# Side-chain replacements in a minibinder against mannose-6-phosphate isomerase

The starting design was a helical minibinder of 80 residues, modelled lying across β-strands of mannose-6-phosphate isomerase from Cyanophyceae.

Target sequence: MTQSENNGQLEANDSSSHSGSRYWGNVEVIEEGESYRISRIEIKPRHGIKPQIHYHRNEHWVVVSGVAKVTCGDDEVLLGRNQSTYVPAATLHKVDNPGSIPLVILEIQNGEYLGEDDTERPYDLNLVKPGVENK

Starting binder: MSRLLQALTPEEQAEFERALETGDKEALVRLARRVVRRAEAEGKNEEYGLFFFAMVLIYIDNGGDLELLREFQRRYDERQ

In silico complex, binder last:
Amino acid sequence: MTQSENNGQLEANDSSSHSGSRYWGNVEVIEEGESYRISRIEIKPRHGIKPQIHYHRNEHWVVVSGVAKVTCGDDEVLLGRNQSTYVPAATLHKVDNPGSIPLVILEIQNGEYLGEDDTERPYDLNLVKPGVENK
Amino acid sequence: MSRLLQALTPEEQAEFERALETGDKEALVRLARRVVRRAEAEGKNEEYGLFFFAMVLIYIDNGGDLELLREFQRRYDERQ
């Protein structure tokens, strides 16, 4: 018997697919259909979400309040309230809050498959910084 | 005229305008939810429906700011 079922994902801290607290902020799923999910995401000052790629969904990010620094492919932009950006499928993307107040965004995901396993984090192995430099 | 309203039927557009006039935020959310669910079921206007919902949420999250709502419509139409 293979153990192919996990009853709880203990490593969902960077996922925006489930409501809950994260070290960088909070996720609230507002509405979800078969081909879309709308979430409110709060990101603490000077925090961000790790770079990700999704192959089967597009994402739109709309700023409710605060300022977002968005990296999408080769582009980097700052977005303020009411501004938005589009993230096509198969595109490396990340969002950071460079400011001093909470960043609140609406994340709209739409596509044929919205499962959490459609998330690639190519920099996870390289995100650890040596924090010790003594002697 | 905003392209976002393409997701709404004429009856829904009247419902939207009344909910704005009366400040009925729950009616706005119920309308937005109905619009996105119908758009998905029909396979039409799906992106417009999703952004209509986002517009309603930004309006509500910012204390019912009509000017912000109209600015959202303008910016969306300029980028499309």

Binder helix 4 laid Leu50, Phe53, Leu57 and Ile58 on a hydrophobic surface that included target Ile30, Ile38, Val62, Leu106 and Ile108, while its Asp61 paired with target Arg40. Helix 3 formed salt bridges from Arg33 and Arg37 to target Glu31, and helix 5 rested near target Asn82. All structures and outcomes here came from prediction rather than measurement.

## Phenylalanine 72 to valine

With valine introduced at binder position 72, predicted affinity fell sharply from that of the starting design. The ring had rested against target Asn82, whereas the shorter valine found no stable partner. Binder Leu68 also lost target Arg81 and Asn82, and a new hydrogen bond from binder Asn62 to target Arg81 apparently did not compensate.

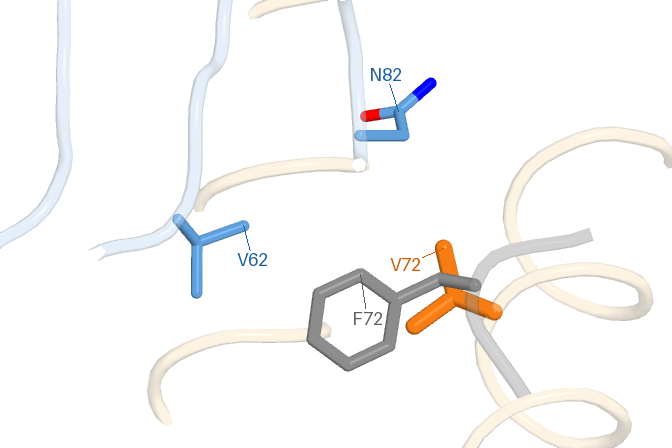
Phenylalanine 72 to valine beside target Val62 and Asn82, with the old side chain gray, the new orange and target residues blue. Dashes in these pictures mark polar contacts in a single prediction; the description keeps to bonds found in a majority of the models.

## Glutamate 71 to tyrosine

The tyrosine variant was expected to bind far more weakly than the starting design. Glutamate had only grazed target Asn82, and tyrosine hydrogen-bonded to its backbone. However, binder Leu68 again lost its contacts and Phe51 left target His60, losses that probably outweighed the gain.

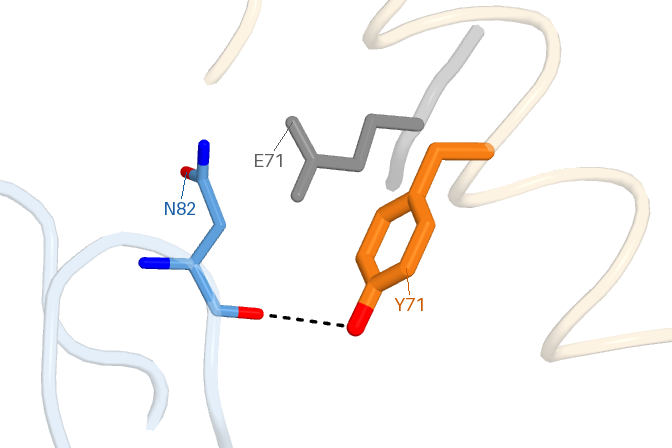
Glutamate 71 to tyrosine beside target Asn82.

## Glutamate 40 to serine, phenylalanine 51 to leucine, phenylalanine 72 to valine

Modelled binding deteriorated greatly with these replacements. Serine kept a hydrogen bond to target Ser35 but gave up glutamate's contacts with Gly33, Glu34 and Tyr36. Leucine and valine retained their predecessors' partners, while binder Leu68 disengaged. No single cause was isolated, and the starting design remained the current lead.

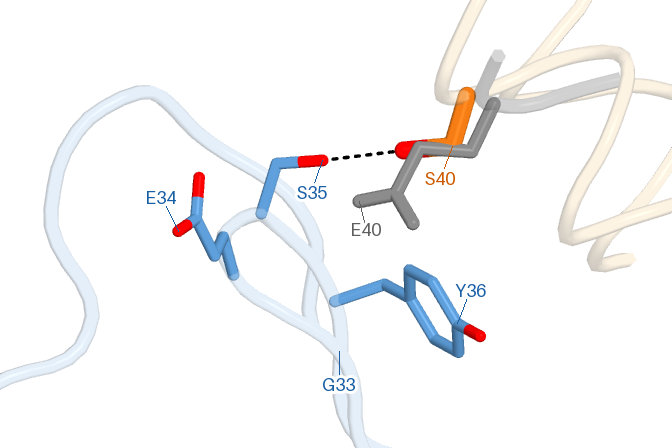
Glutamate 40 to serine beside target Gly33, Glu34, Ser35 and Tyr36.

## Glutamate 40 to methionine, leucine 50 to phenylalanine, phenylalanine 51 to glycine

Together, these replacements produced tighter predicted binding, and this design became the current lead. Methionine lay against target Tyr36 without glutamate's hydrogen bonds, the new phenylalanine met target Tyr36, Ile108 and Asn110, and glycine relinquished target His60. Better nonpolar packing around the target tyrosine may have helped, although the individual contributions were not separated.

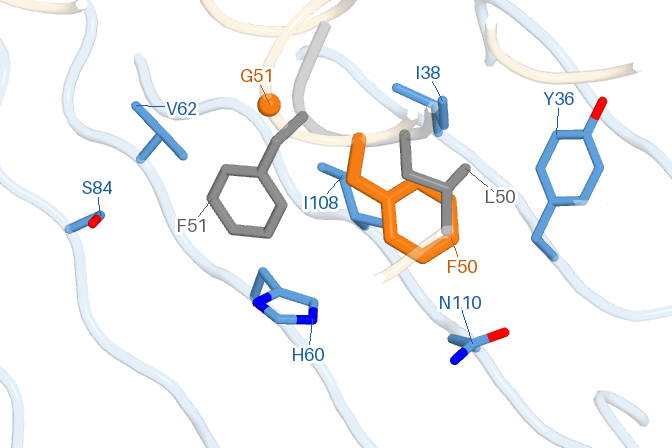
Leucine 50 to phenylalanine and phenylalanine 51 to glycine near target Tyr36, His60, Ile108 and Asn110.

## Leucine 68 to glycine

Glycine here was predicted to be strongly affinity-reducing. Leucine had leaned on target Arg81 while its backbone hydrogen-bonded to target Asn82, and the variant could not be placed reliably. Glycine removed the packing side chain and may also have loosened helix 5.

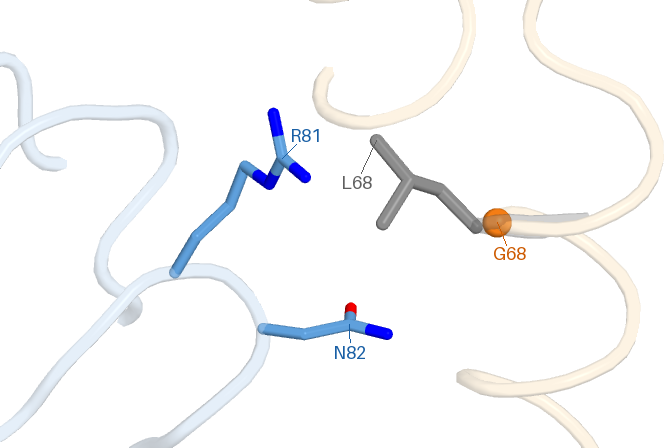
Leucine 68 to glycine, overlaid on the earlier pose, with target Arg81 and Asn82.

## Isoleucine 58 to tyrosine, aspartate 61 to glutamate, arginine 75 to tyrosine

With this set introduced, computed affinity dropped steeply, and no dependable binding geometry emerged. Isoleucine had sat against target Val62 and Val64, aspartate had paired with target Arg40, and arginine had been peripheral. Crowding by Tyr58 of the binder was one plausible cause.

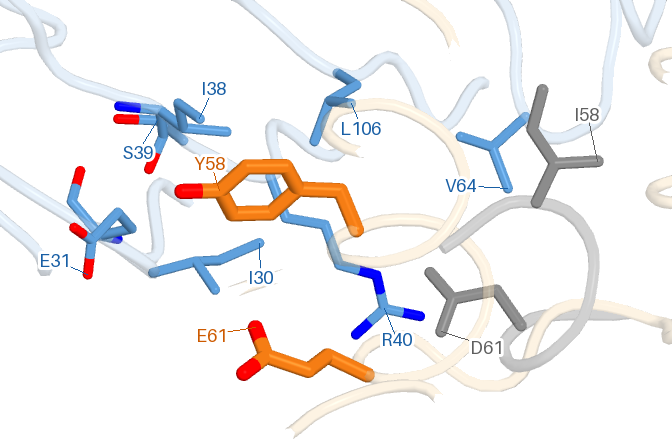
Isoleucine 58 to tyrosine and aspartate 61 to glutamate, overlaid on the earlier pose, near target Arg40, Val64 and Leu106.

## Valine 36 to glutamine, phenylalanine 72 to valine

This design was expected to bind much less tightly than the current lead, and its placement was uncertain. Binder Val36 had contacted target Tyr36, and binder Phe72 target Asn82. Valine 72 alone had already harmed the starting design, so glutamine was not necessarily responsible.

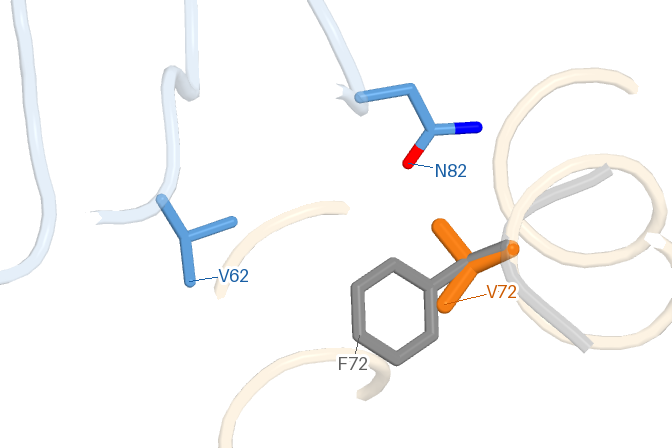
Phenylalanine 72 to valine, overlaid on the earlier pose, with target Val62 and Asn82.

## Asparagine 45 to leucine, phenylalanine 53 to glutamate, asparagine 62 to valine

Predicted binding worsened severely, leaving no trustworthy model of the complex. Binder Phe53 had covered target Ile30, Glu31 and Ile38, a nonpolar and acidic patch presumably hostile to glutamate. Valine could not reproduce the side-chain hydrogen bond from binder Asn62 to the target Val64 backbone. Binder Asn45, in a loop, had made no lasting contact.

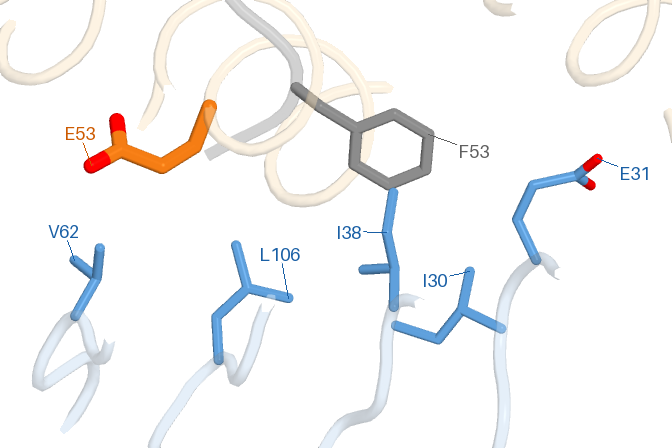
Phenylalanine 53 to glutamate near target Ile30, Glu31 and Ile38.

## Leucine 68 to aspartate

Aspartate produced far looser modelled binding than the current lead, with no settled orientation. Although it might have paired with target Arg81, it fared like glycine, suggesting that this position depended on leucine's nonpolar packing or its preference for helices.

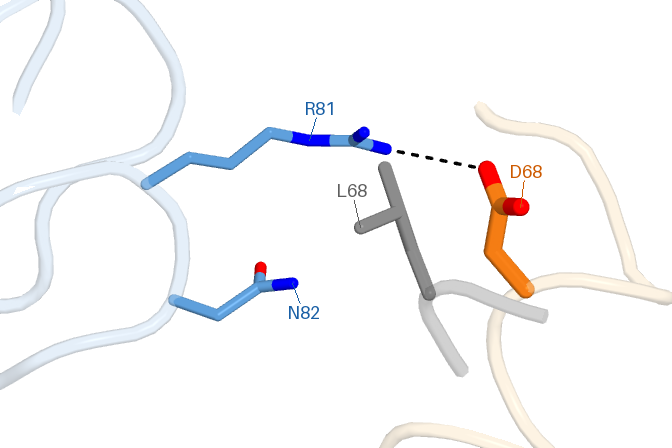
Leucine 68 to aspartate with target Arg81 and Asn82.

## Methionine 40 to serine, phenylalanine 50 to leucine, phenylalanine 53 to valine

This combination was computed to reduce affinity greatly and gave no reliable pose. The original side chains had spanned the target from Ile30 and Ile38 to Tyr36 and Ile108. Shrinking all three probably left too little hydrophobic surface buried.

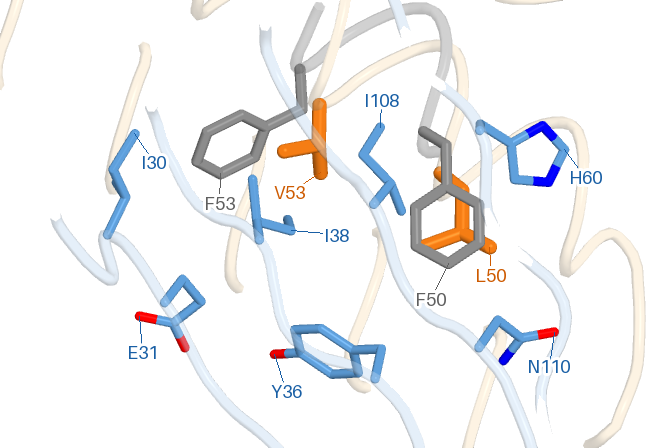
Phenylalanine 50 to leucine and phenylalanine 53 to valine near target Ile30, Tyr36, Ile38 and Ile108.

## Asparagine 62 to isoleucine

With isoleucine at binder position 62, predicted affinity plunged and the binding mode became unclear. Asparagine had hydrogen-bonded to the backbone of target Val64. A hydrocarbon side chain cannot do so, which may explain the loss.

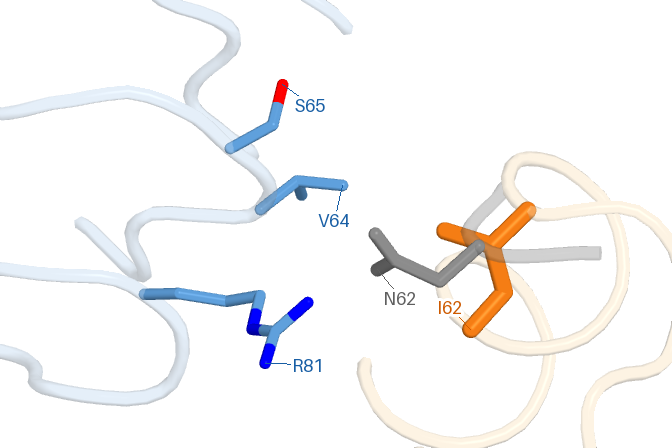
Asparagine 62 to isoleucine with target Val64, Ser65 and Arg81.

## Methionine 40 to leucine, aspartate 61 to serine, arginine 75 to alanine

Much weaker binding was expected of this design, which could not be positioned with confidence. Serine removed the charge that had paired with target Arg40, leucine reshaped the side chain facing target Tyr36, and alanine replaced an arginine that had brushed target Asn82 and Gln83. Their shares of the loss were unresolved.

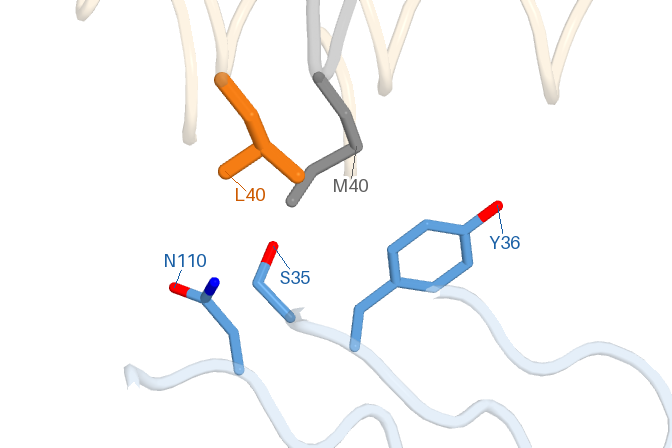
Methionine 40 to leucine with target Ser35, Tyr36 and Asn110.

## Isoleucine 58 to valine

Modelled binding improved with valine, which was carried forward into the current lead. It kept isoleucine's contact with target Val64 but not Val62, while binder Arg79 regained a hydrogen bond to target Ser84. The smaller side chain may have let the helices settle more comfortably.

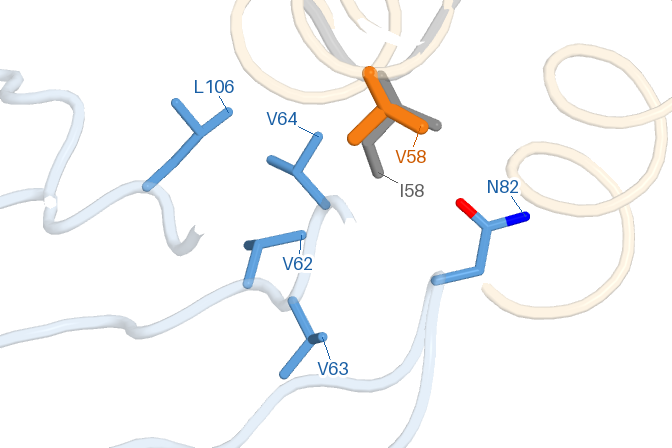
Isoleucine 58 to valine near target Val62, Val64 and Leu106.

## Leucine 57 to alanine, valine 58 to leucine

This pair produced much looser predicted binding and no convincing arrangement on the target. Binder Leu57 had reached target Leu106, and binder Val58 target Val64. Alanine may have opened a cavity, while the larger leucine may have crowded the adjoining site.

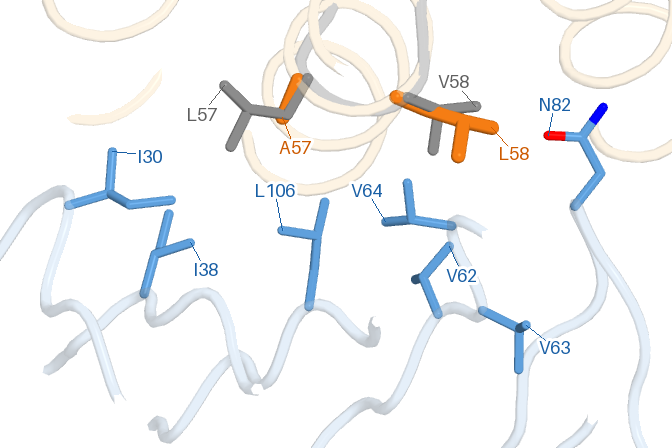
Leucine 57 to alanine and valine 58 to leucine, overlaid on the earlier pose, near target Ile30, Val64 and Leu106.

## Phenylalanine 50 to tyrosine, alanine 54 to isoleucine, arginine 75 to leucine

The prediction classed these replacements as strongly affinity-reducing. Tyrosine kept target Ile108 but exchanged Tyr36 and Asn110 for His60. Isoleucine met target Val62, Leu106 and Ile108, where alanine had made little contact, and leucine retained target Asn82. Binder Asn62 lost its hydrogen bond, perhaps because added bulk displaced helix 4.

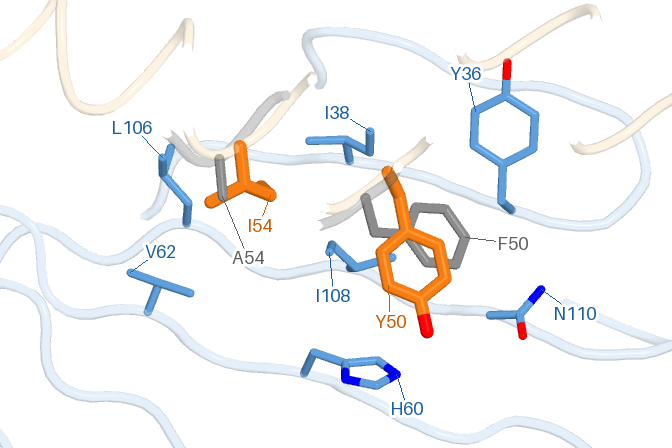
Phenylalanine 50 to tyrosine and alanine 54 to isoleucine near target Tyr36, His60, Val62 and Ile108.

## Arginine 33 to tryptophan, methionine 40 to valine

With both introduced, computed affinity fell far below that of the current lead, and the pose was doubtful. Arginine had hydrogen-bonded to the target Ile30 backbone and formed a salt bridge with target Glu31, a pairing unavailable to tryptophan. Valine may also have fallen short of target Tyr36.

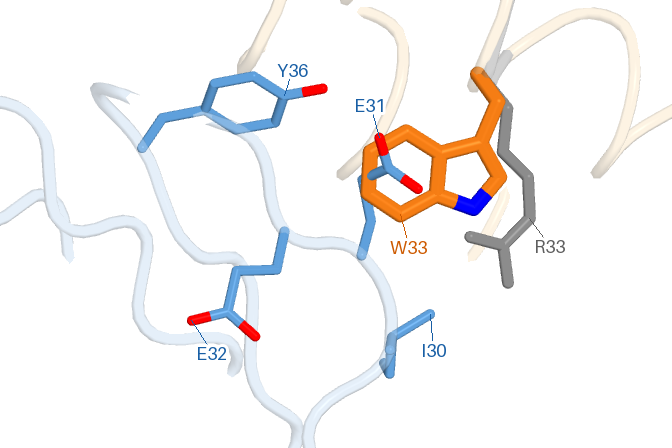
Arginine 33 to tryptophan, overlaid on the earlier pose, near target Ile30 and Glu31.

## Glycine 51 to phenylalanine, aspartate 61 to tyrosine

This design was expected to bind more tightly, and it became the current lead. Phenylalanine restored the contact with target His60. Tyrosine gave up aspartate's salt bridge but lay against target Ile30, Arg40 and Val64. Broader aromatic packing plausibly helped, though neither ring could be credited alone.

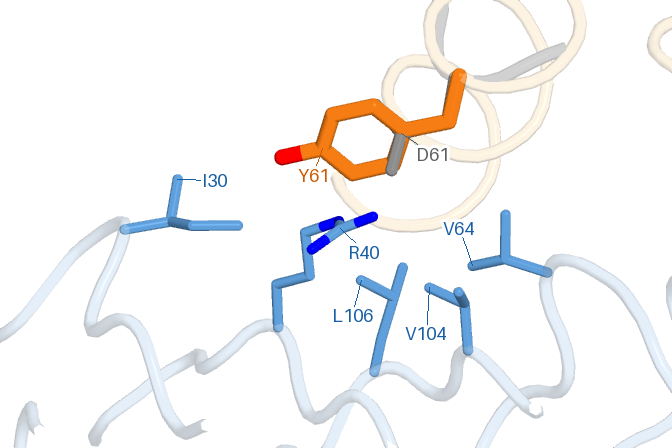
Aspartate 61 to tyrosine near target Ile30, Arg40 and Val64.

## Glutamate 71 to isoleucine, phenylalanine 72 to histidine, arginine 75 to isoleucine

Predicted binding deteriorated markedly, and these replacements were not retained. Both isoleucines contacted target Asn82, but histidine only skimmed it, and arginine's contact with target Gln83 disappeared. The new nonpolar side chains may have suited this polar edge poorly, or failed to make up for phenylalanine.

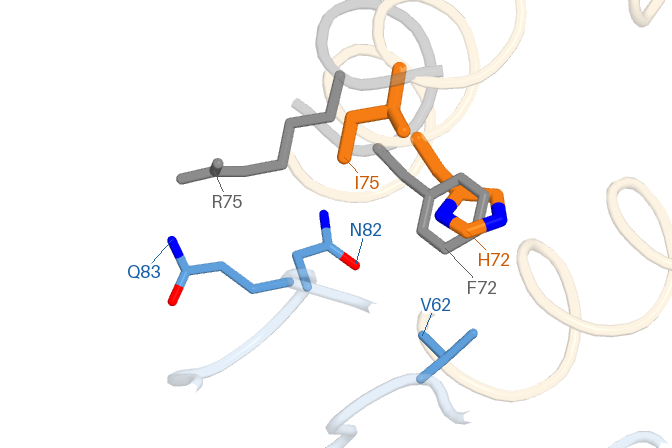
Phenylalanine 72 to histidine and arginine 75 to isoleucine with target Val62, Asn82 and Gln83.

## The retained replacements and what the predictions favored

The best design carried glutamate 40 to methionine, leucine 50 to phenylalanine, isoleucine 58 to valine and aspartate 61 to tyrosine, with Phe51 restored. Its interface was confidently modelled, and its predicted binding was far better than at the start.

Final binder: MSRLLQALTPEEQAEFERALETGDKEALVRLARRVVRRAMAEGKNEEYGFFFFAMVLVYIYNGGDLELLREFQRRYDERQ

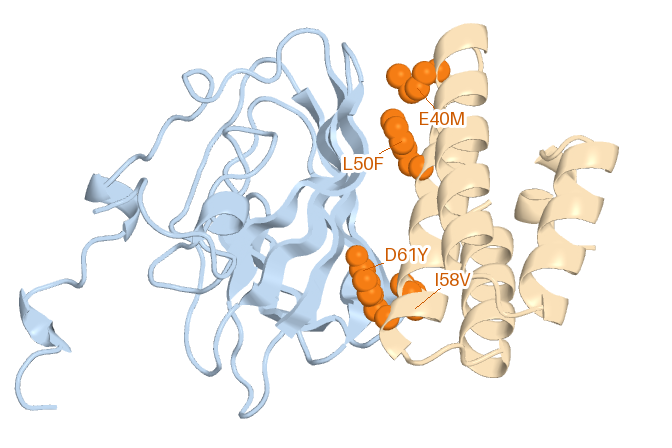
The final complex, with the target pale blue, the binder pale orange and side chains differing from the start as orange spheres.

The predictions favored a largely hydrophobic face on binder helix 4: Phe50 against target Tyr36 and Ile108, Phe53 and Leu57 over target Ile30, Ile38 and Leu106, Phe51 at target His60, and Tyr61 along target Arg40. Small residues at binder positions 54 and 58 accompanied these larger ones, and Met40 on helix 3 extended the nonpolar surface.

At the margins, they favored binder Arg33 and Arg37 opposite target Glu31, a hydrogen-bonding Asn62 at the target Val64 backbone, and Leu68 and Phe72 near target Arg81 and Asn82. Single replacements argued against glycine or aspartate at binder position 68, isoleucine at 62, tyrosine at 71 and valine at 72. Combined replacements argued, less directly, against enlarging 54 or 58, shrinking 53 or 57, or removing the charge at 33. New contacts were no assurance of tighter predicted binding when these marginal anchors were lost.